Biochemist: What surface does this minibinder cover on its target, the BON domain-containing protein from Roseateles?

The target sequence, possibly one domain of the protein, is MPAPSDADLAYMAQAALTWNPSLPPGGVRARVEAGWLTLSGEVRWHCQRQDAVNCVRHLPGIAGVNNCITVQPSATHAPFRGAT

The 94-residue starting binder is SRIERAIAALKRLIRVAEEARRSGRVREGIERLIEAVEEAIRRNPRIARLLRLLVESLRKVLANPGPSDDEARAFLDRLMPVLRELVERERARL

In silico complex, binder last:
């Protein structure tokens, strides 16, 4: 039995986001409605917003991705902690 | 059944992940976990797609030139609940 339901697709998307080591734990959430995946939440860097979309956009059954993730205004108090 | 086989494979993966988490050599434990996940993918097409995402993530963890053992263990702590939930989702299909 074939195409993933919206619930299955949401679970797969959330697993992909949770397992992505580049994203803050619990920072991005996925919802699916009629095959449309909506990403929401807050990340620190623009590259994280793009990484979140990239890790879910190829899931089978997706009609499209609505990227509602926000990027924090400059986090100038704390130095960046990732690679660069 | 194929569902029962998938559940058994997932439980085995959880066990391998727990062993890696408590190992003194976490990197080698993660390498063994990758091998186990790849075997599970070959034997269980029904869960292969999600498990390929897991392999990609595990490889990213190993490729980071400097993850502390604590960071690697924290990653394992994040992945195990997702695997446990997948066991429950497969169990509900019986």
């Amino acid at each position: 039995m074939p195409a993933p339901s919206d619930a299955d697709l949401a679970y797969m998307a959330q697993a992909a986001l949770t397992w992505n080591p580049s994203l803050p734990p619990g920072g991005v959430r996925a919802r699916v409605e009629a095959g449309w995946l909506t990403l929401s939440g807050e990340v620190r860097w623009h590259c994280q917003r793009q990484d979140a979309v990239n890790c879910v956009r190829h899931l089978p059954g997706i009609a499209g991705v609505n990227n509602c993730i926000t990027v924090q205004p400059s986090a100038t108090h704390a130095p960046f902690r990732g690679a660069t | 059944s194929r569902i029962e086989r998938a559940i058994a494979a997932l439980k085995r993966l959880i066990r391998v992940a727990e062993e890696a988490r408590r190992s003194g050599r976490v990197r080698e434990g993660i390498e063994r976990l990758i091998e186990a996940v790849e075997e599970a993918i070959r034997r269980n097409p029904r869960i292969a797609r999600l498990l390929r995402l897991l392999v990609e993530s595990l490889r990213k963890v190993l490729a980071n030139p400097g993850p502390s053992d604590d960071e690697a263990r924290a990653f394992l702590d994040r992945l195990m609940p997702v695997l446990r939930e997948l066991v429950e989702r497969e169990r509900a299909r019986l």

Structural biologist: It covers a largely hydrophobic patch built around the target's helical residues Y11 and W19, bordered by D8 and the loop prolines P21, P25 and P60. Binder helices 3 and 4 lie across it. Every structure and outcome here is a computed prediction, and none has been checked by experiment.

Biochemist: What does R78A do in binder helix 4?

Structural biologist: R78 hydrogen-bonds to the backbone of target T18 and rests against P25. Predicted binding is reduced, so the starting design stays. The variant has no reliable pose, but alanine presumably lacks the reach and the hydrogen-bonding group to replace arginine.

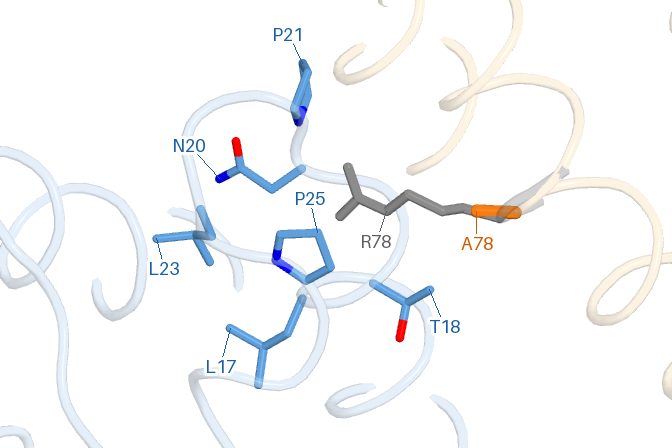
Binder mutation R78A, with the old side chain gray, the new one orange, and target residues including T18 and P25 blue. In every panel, a dashed line is a polar contact in that particular model; the description keeps to bonds found in a majority of the models.

Biochemist: How about F75L with L86Q?

Structural biologist: In helix 4, F75 touches target W19 and P21, while L86 lies against target Y11 and hydrogen-bonds to it through the binder backbone. Predicted binding is essentially unchanged, and neither is kept. L75 retains only W19, Q86 touches and hydrogen-bonds to Y11, and binder V82 loses target A15 and T18. Staying in contact with both aromatic rings may be enough to hold the level.

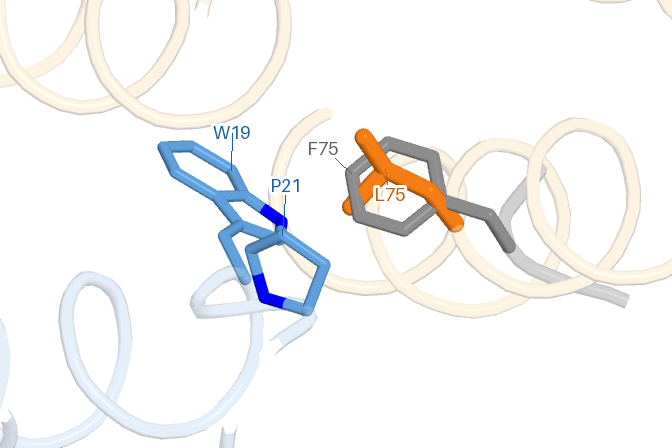
Binder mutation F75L beside target W19 and P21.

Biochemist: And L50F with R89P?

Structural biologist: L50, in helix 3, sits against target Y11 and W19. R89, in helix 4, forms a salt bridge with target D8 and leans on Y11. The pair reduces predicted binding and leaves the pose uncertain. Proline removes the charge and may distort the helix, while phenylalanine may crowd the rings, but their effects cannot be separated.

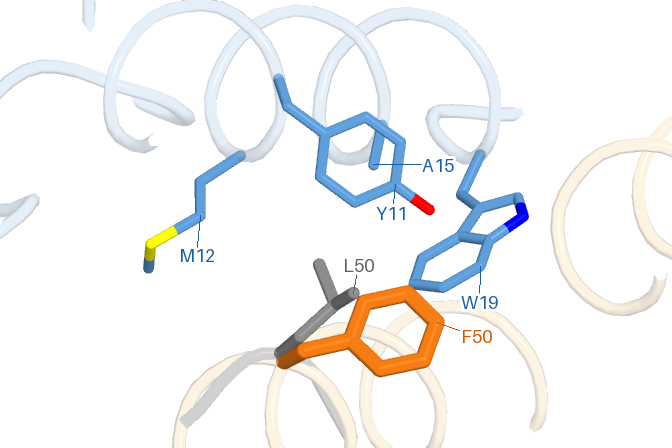
Binder mutation L50F, overlaid on the earlier pose, near target Y11 and W19.

Biochemist: What about L79F with R89Q?

Structural biologist: L79, in helix 4, touches target W19, and R89 pairs with target D8. Predicted binding is reduced here too, with no dependable placement of the binder. Losing the charge pair or adding bulk beside W19 could be responsible.

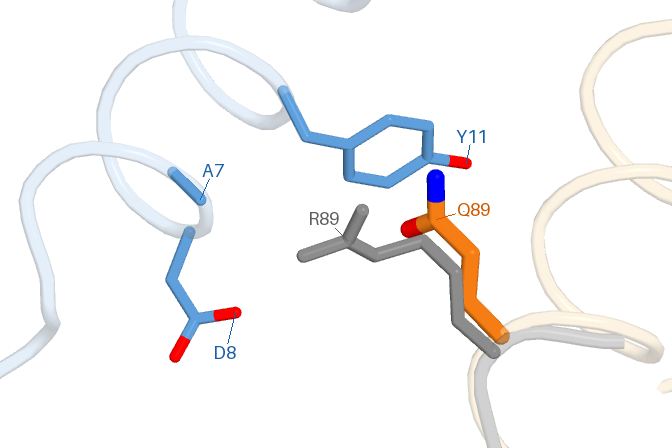
Binder mutation R89Q, overlaid on the earlier pose, near target A7, D8 and Y11.

Biochemist: Suppose L79F comes with R49L instead?

Structural biologist: R49, in helix 3, lies against target M12 and P60, and L79 against W19. This design leaves predicted binding about the same and is set aside. L49 keeps both contacts, suggesting that the charge is dispensable there, while F79 only grazes W19. That points toward R89Q as the trouble in the previous pair, unless R49L masks a cost of L79F.

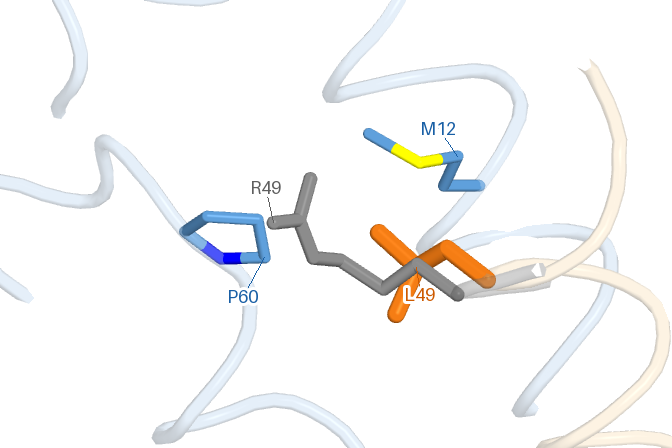
Binder mutation R49L beside target M12 and P60.

Biochemist: What happens with R49T and L53A?

Structural biologist: R49 meets target M12 and P60, and L53, a helical turn along, meets target A16 and W19. There is little change in predicted binding, so the start remains the best design so far. T49 keeps P60, and A53 scarcely reaches its partners. Binder L50 picks up target A15 and binder K60 gains a salt bridge to target D51, while R78 loses its hydrogen bond to target T18. The gains and losses may cancel.

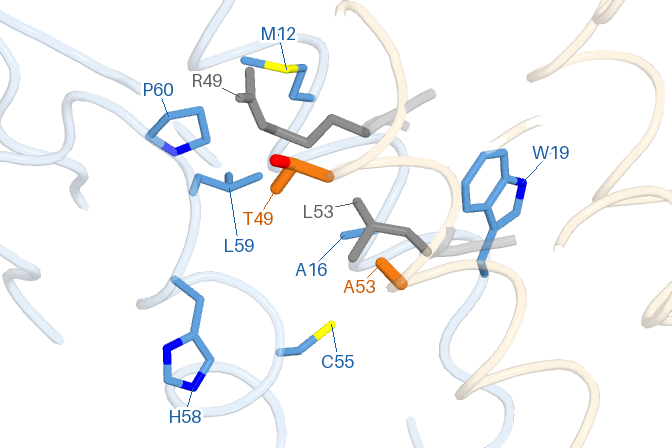
Binder mutations L53A and R49T with target residues including M12, A16, W19 and P60.

Biochemist: And L86G alone?

Structural biologist: L86 has its side chain against target Y11 and its backbone hydrogen-bonded to it. Predicted binding is greatly improved, making this the best design so far. G86 keeps just the backbone bond, and binder R78 loses its bond to target T18, so no added contact explains the gain. Glycine usually destabilizes helices, but removing the side chain may let Y11 settle against helix 4.

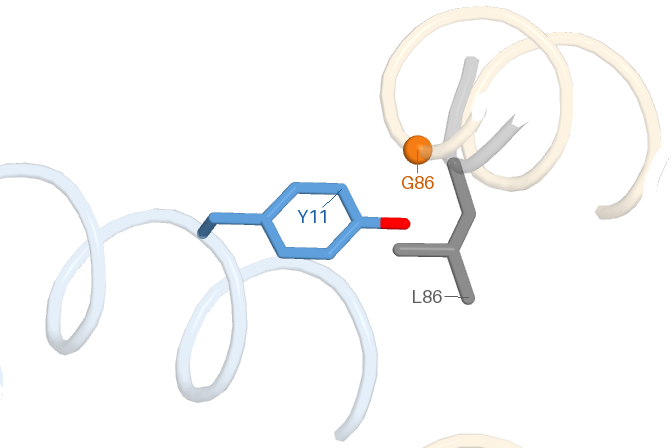
Binder mutation L86G beside target Y11.

Biochemist: With G86 carried forward, what does L50K do?

Structural biologist: L50 now nestles among target Y11, M12 and W19. Lysine sharply reduces predicted binding. No trustworthy pose emerges, though the likely cost is burying a charge among hydrophobic side chains.

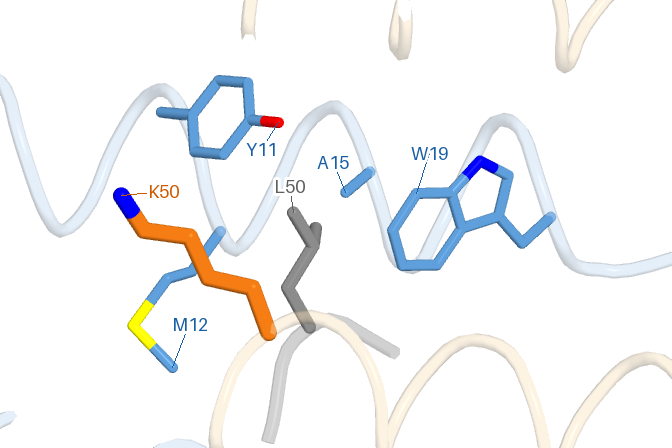
Binder mutation L50K near target Y11, M12, A15 and W19.

Biochemist: How does L54F with R89D fare?

Structural biologist: L54, in helix 3, touches target W19, while R89 contacts target Y11 and pairs with D8. Predicted binding is greatly reduced, and the new contacts are uncertain. Aspartate could repel D8 and phenylalanine could crowd W19, but neither can be singled out.

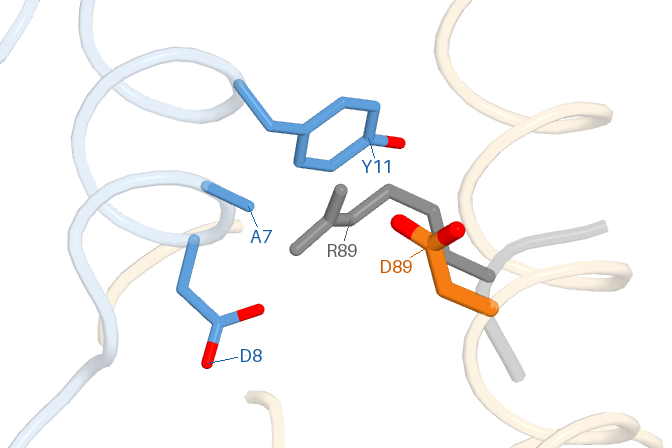
Binder mutation R89D near target A7, D8 and Y11.

Biochemist: What about S57E in helix 3?

Structural biologist: S57 sits against target W19 and hydrogen-bonds to its backbone. The result is a large reduction in predicted binding. E57 still touches W19 but loses the bond. Binder K60 and R78 let go of target P21 and P25 respectively, although R78 regains its bond to T18. Glutamate is longer and, when charged, cannot donate a hydrogen bond, so it probably suits this close approach poorly.

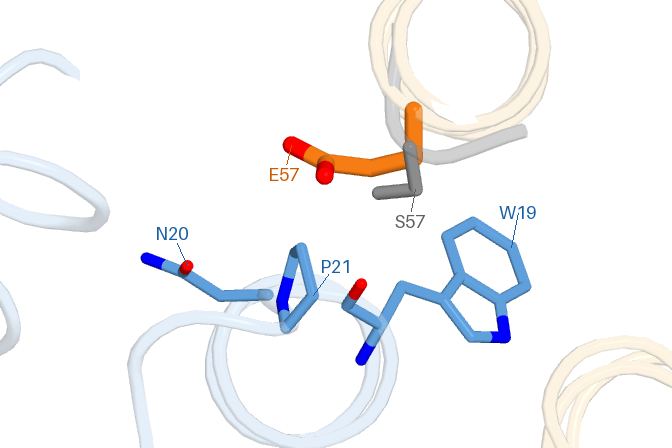
Binder mutation S57E beside target W19, N20 and P21.

Biochemist: And G86W?

Structural biologist: G86 has only its backbone hydrogen bond to target Y11. With tryptophan, predicted binding is much reduced. W86 touches both Y11 and W19, but the bond disappears, binder L53 loses target A16, and binder V82 loses Y11. The large ring may prop the surfaces apart, which fits the idea that Y11 needs room here.

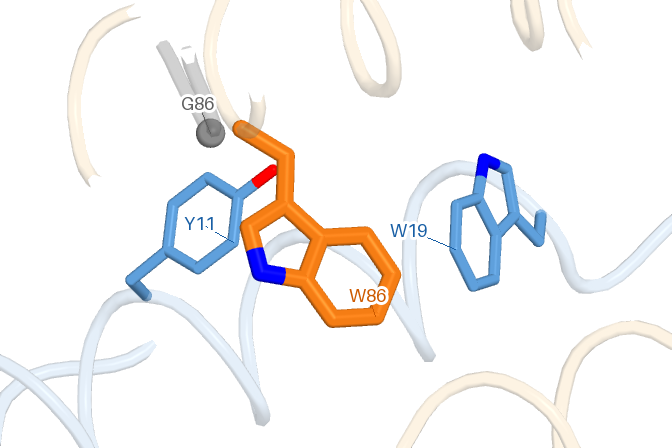
Binder mutation G86W beside target Y11 and W19.

Biochemist: What does L79E do?

Structural biologist: L79 is one of the side chains surrounding target W19. Glutamate reduces predicted binding severely, and the binder cannot be placed with confidence. A carboxylate would probably have to shed water beside the ring with no positive partner to compensate.

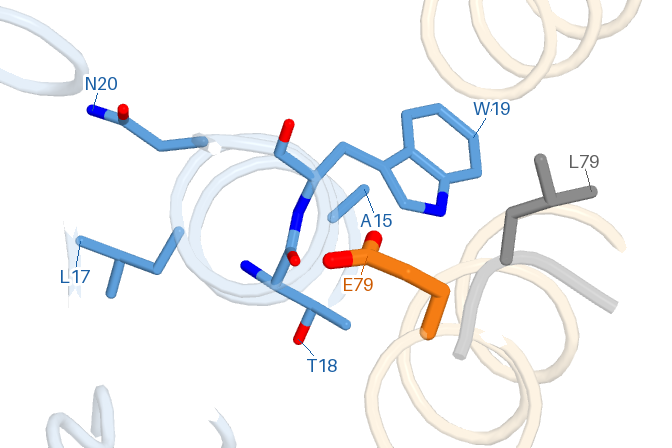
Binder mutation L79E, overlaid on the earlier pose, near target A15, T18 and W19.

Biochemist: And L79V?

Structural biologist: It replaces the same leucine against target W19. Predicted binding is improved, and V79 joins G86 in the best design so far. Valine only brushes W19, but neighboring R78 now touches target T18, hydrogen-bonds to its backbone, and bonds to W19 through its own backbone. A shorter hydrophobic side chain may let this part of helix 4 draw closer.

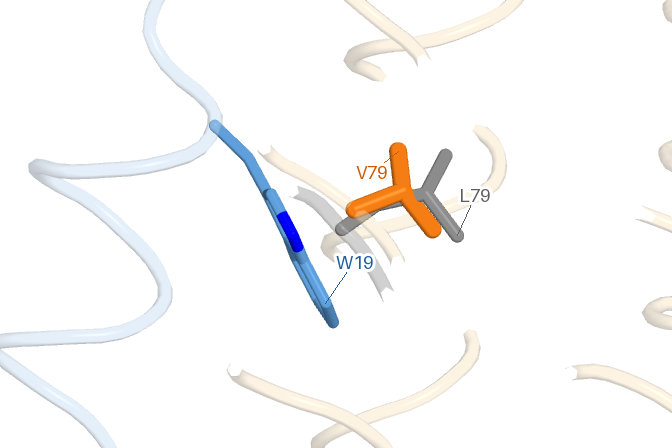
Binder mutation L79V beside target W19.

Biochemist: From there, what about L50P?

Structural biologist: L50 contacts target Y11, M12 and W19. Predicted binding is strongly reduced. P50 keeps Y11 and M12 but loses W19, and proline, lacking a backbone amide hydrogen, may also disturb helix 3.

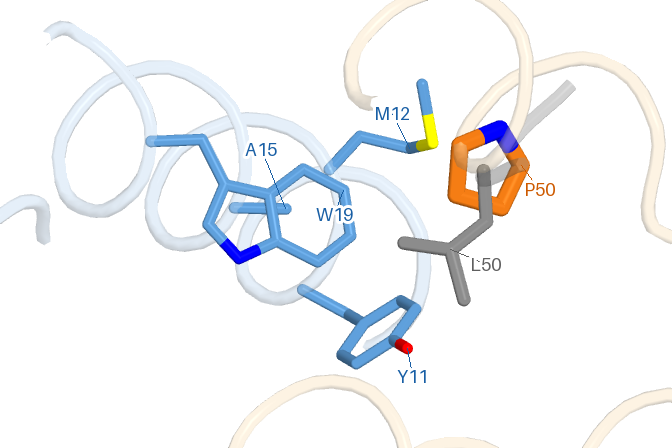
Binder mutation L50P near target Y11, M12, A15 and W19.

Biochemist: What comes of R49T with F75I?

Structural biologist: R49 rests on target M12 and P60, and F75 at this stage touches only W19. Together the mutations improve predicted binding, and both are carried forward. T49 keeps its partners, while I75 switches to target P21. Binder L53 gains target L59 and V79 sits more fully against W19, though L50 loses target M12 and S57 loses its hydrogen bond. The smaller side chains may allow a better overall fit, but the credit belongs to the pair.

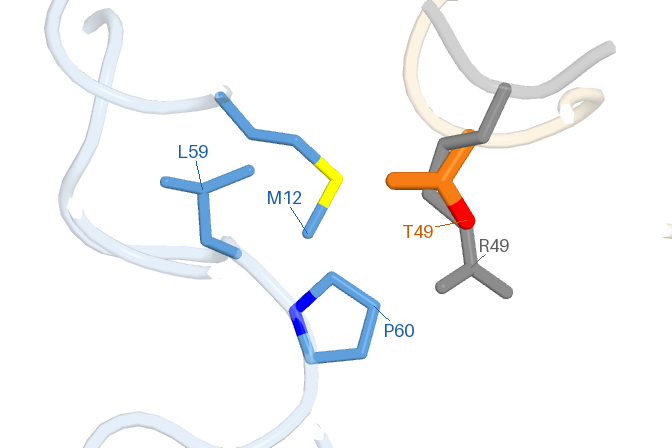
Binder mutation R49T beside target M12, L59 and P60.

Biochemist: And V79M?

Structural biologist: V79 now lies against target W19. Methionine reduces predicted binding, so valine stays. M79 still touches W19 and binder S57 recovers its hydrogen bond, but the bond from R78's backbone to W19 is lost. The longer side chain may undo the close approach that valine allows.

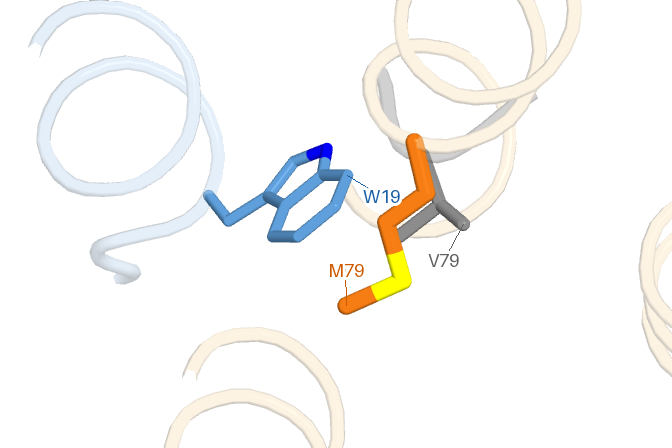
Binder mutation V79M beside target W19.

Biochemist: Which design is best overall?

Structural biologist: The one carrying R49T, F75I, L79V and L86G. Its predicted binding is greatly improved over the start, and its interface is modeled with confidence.

Its sequence is SRIERAIAALKRLIRVAEEARRSGRVREGIERLIEAVEEAIRRNPRIATLLRLLVESLRKVLANPGPSDDEARAILDRVMPVLREGVERERARL

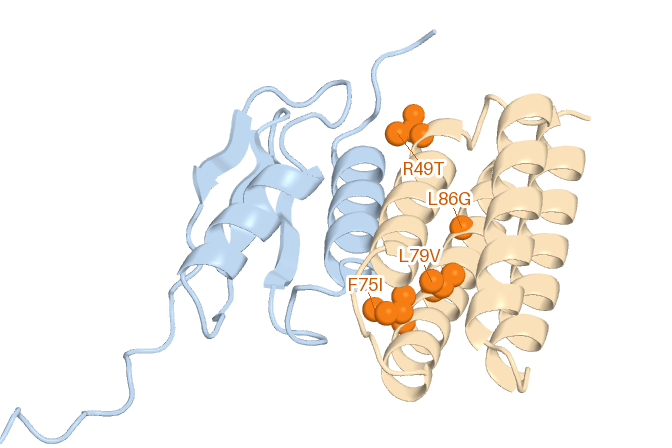
The whole final complex, with the target pale blue, the binder pale orange, and side chains that differ from the start as orange spheres.

Biochemist: So what does this target want from a binder?

Structural biologist: The predictions favor a close hydrophobic cradle for target W19, built from binder L50, L53, L54, V79, V82 and L83, with a small serine at 57. Modest size seems to matter: valine is the best residue tried at 79, and glycine the best at 86, where the backbone meets target Y11. Threonine at 49 and isoleucine at 75 are favored as a pair, facing target M12 and P60, and P21, respectively.

At the rim, they favor arginine at 78 to reach the backbone of target T18, and probably at 89, which joins binder R93 in pairing with target D8, although R89 is never mutated alone. They disfavor lysine or proline at 50, glutamate at 57 or 79, and a bulky ring at 86. The best modeled fit keeps charges at the edge and leaves the target's aromatic rings room to lie against the binder's helices.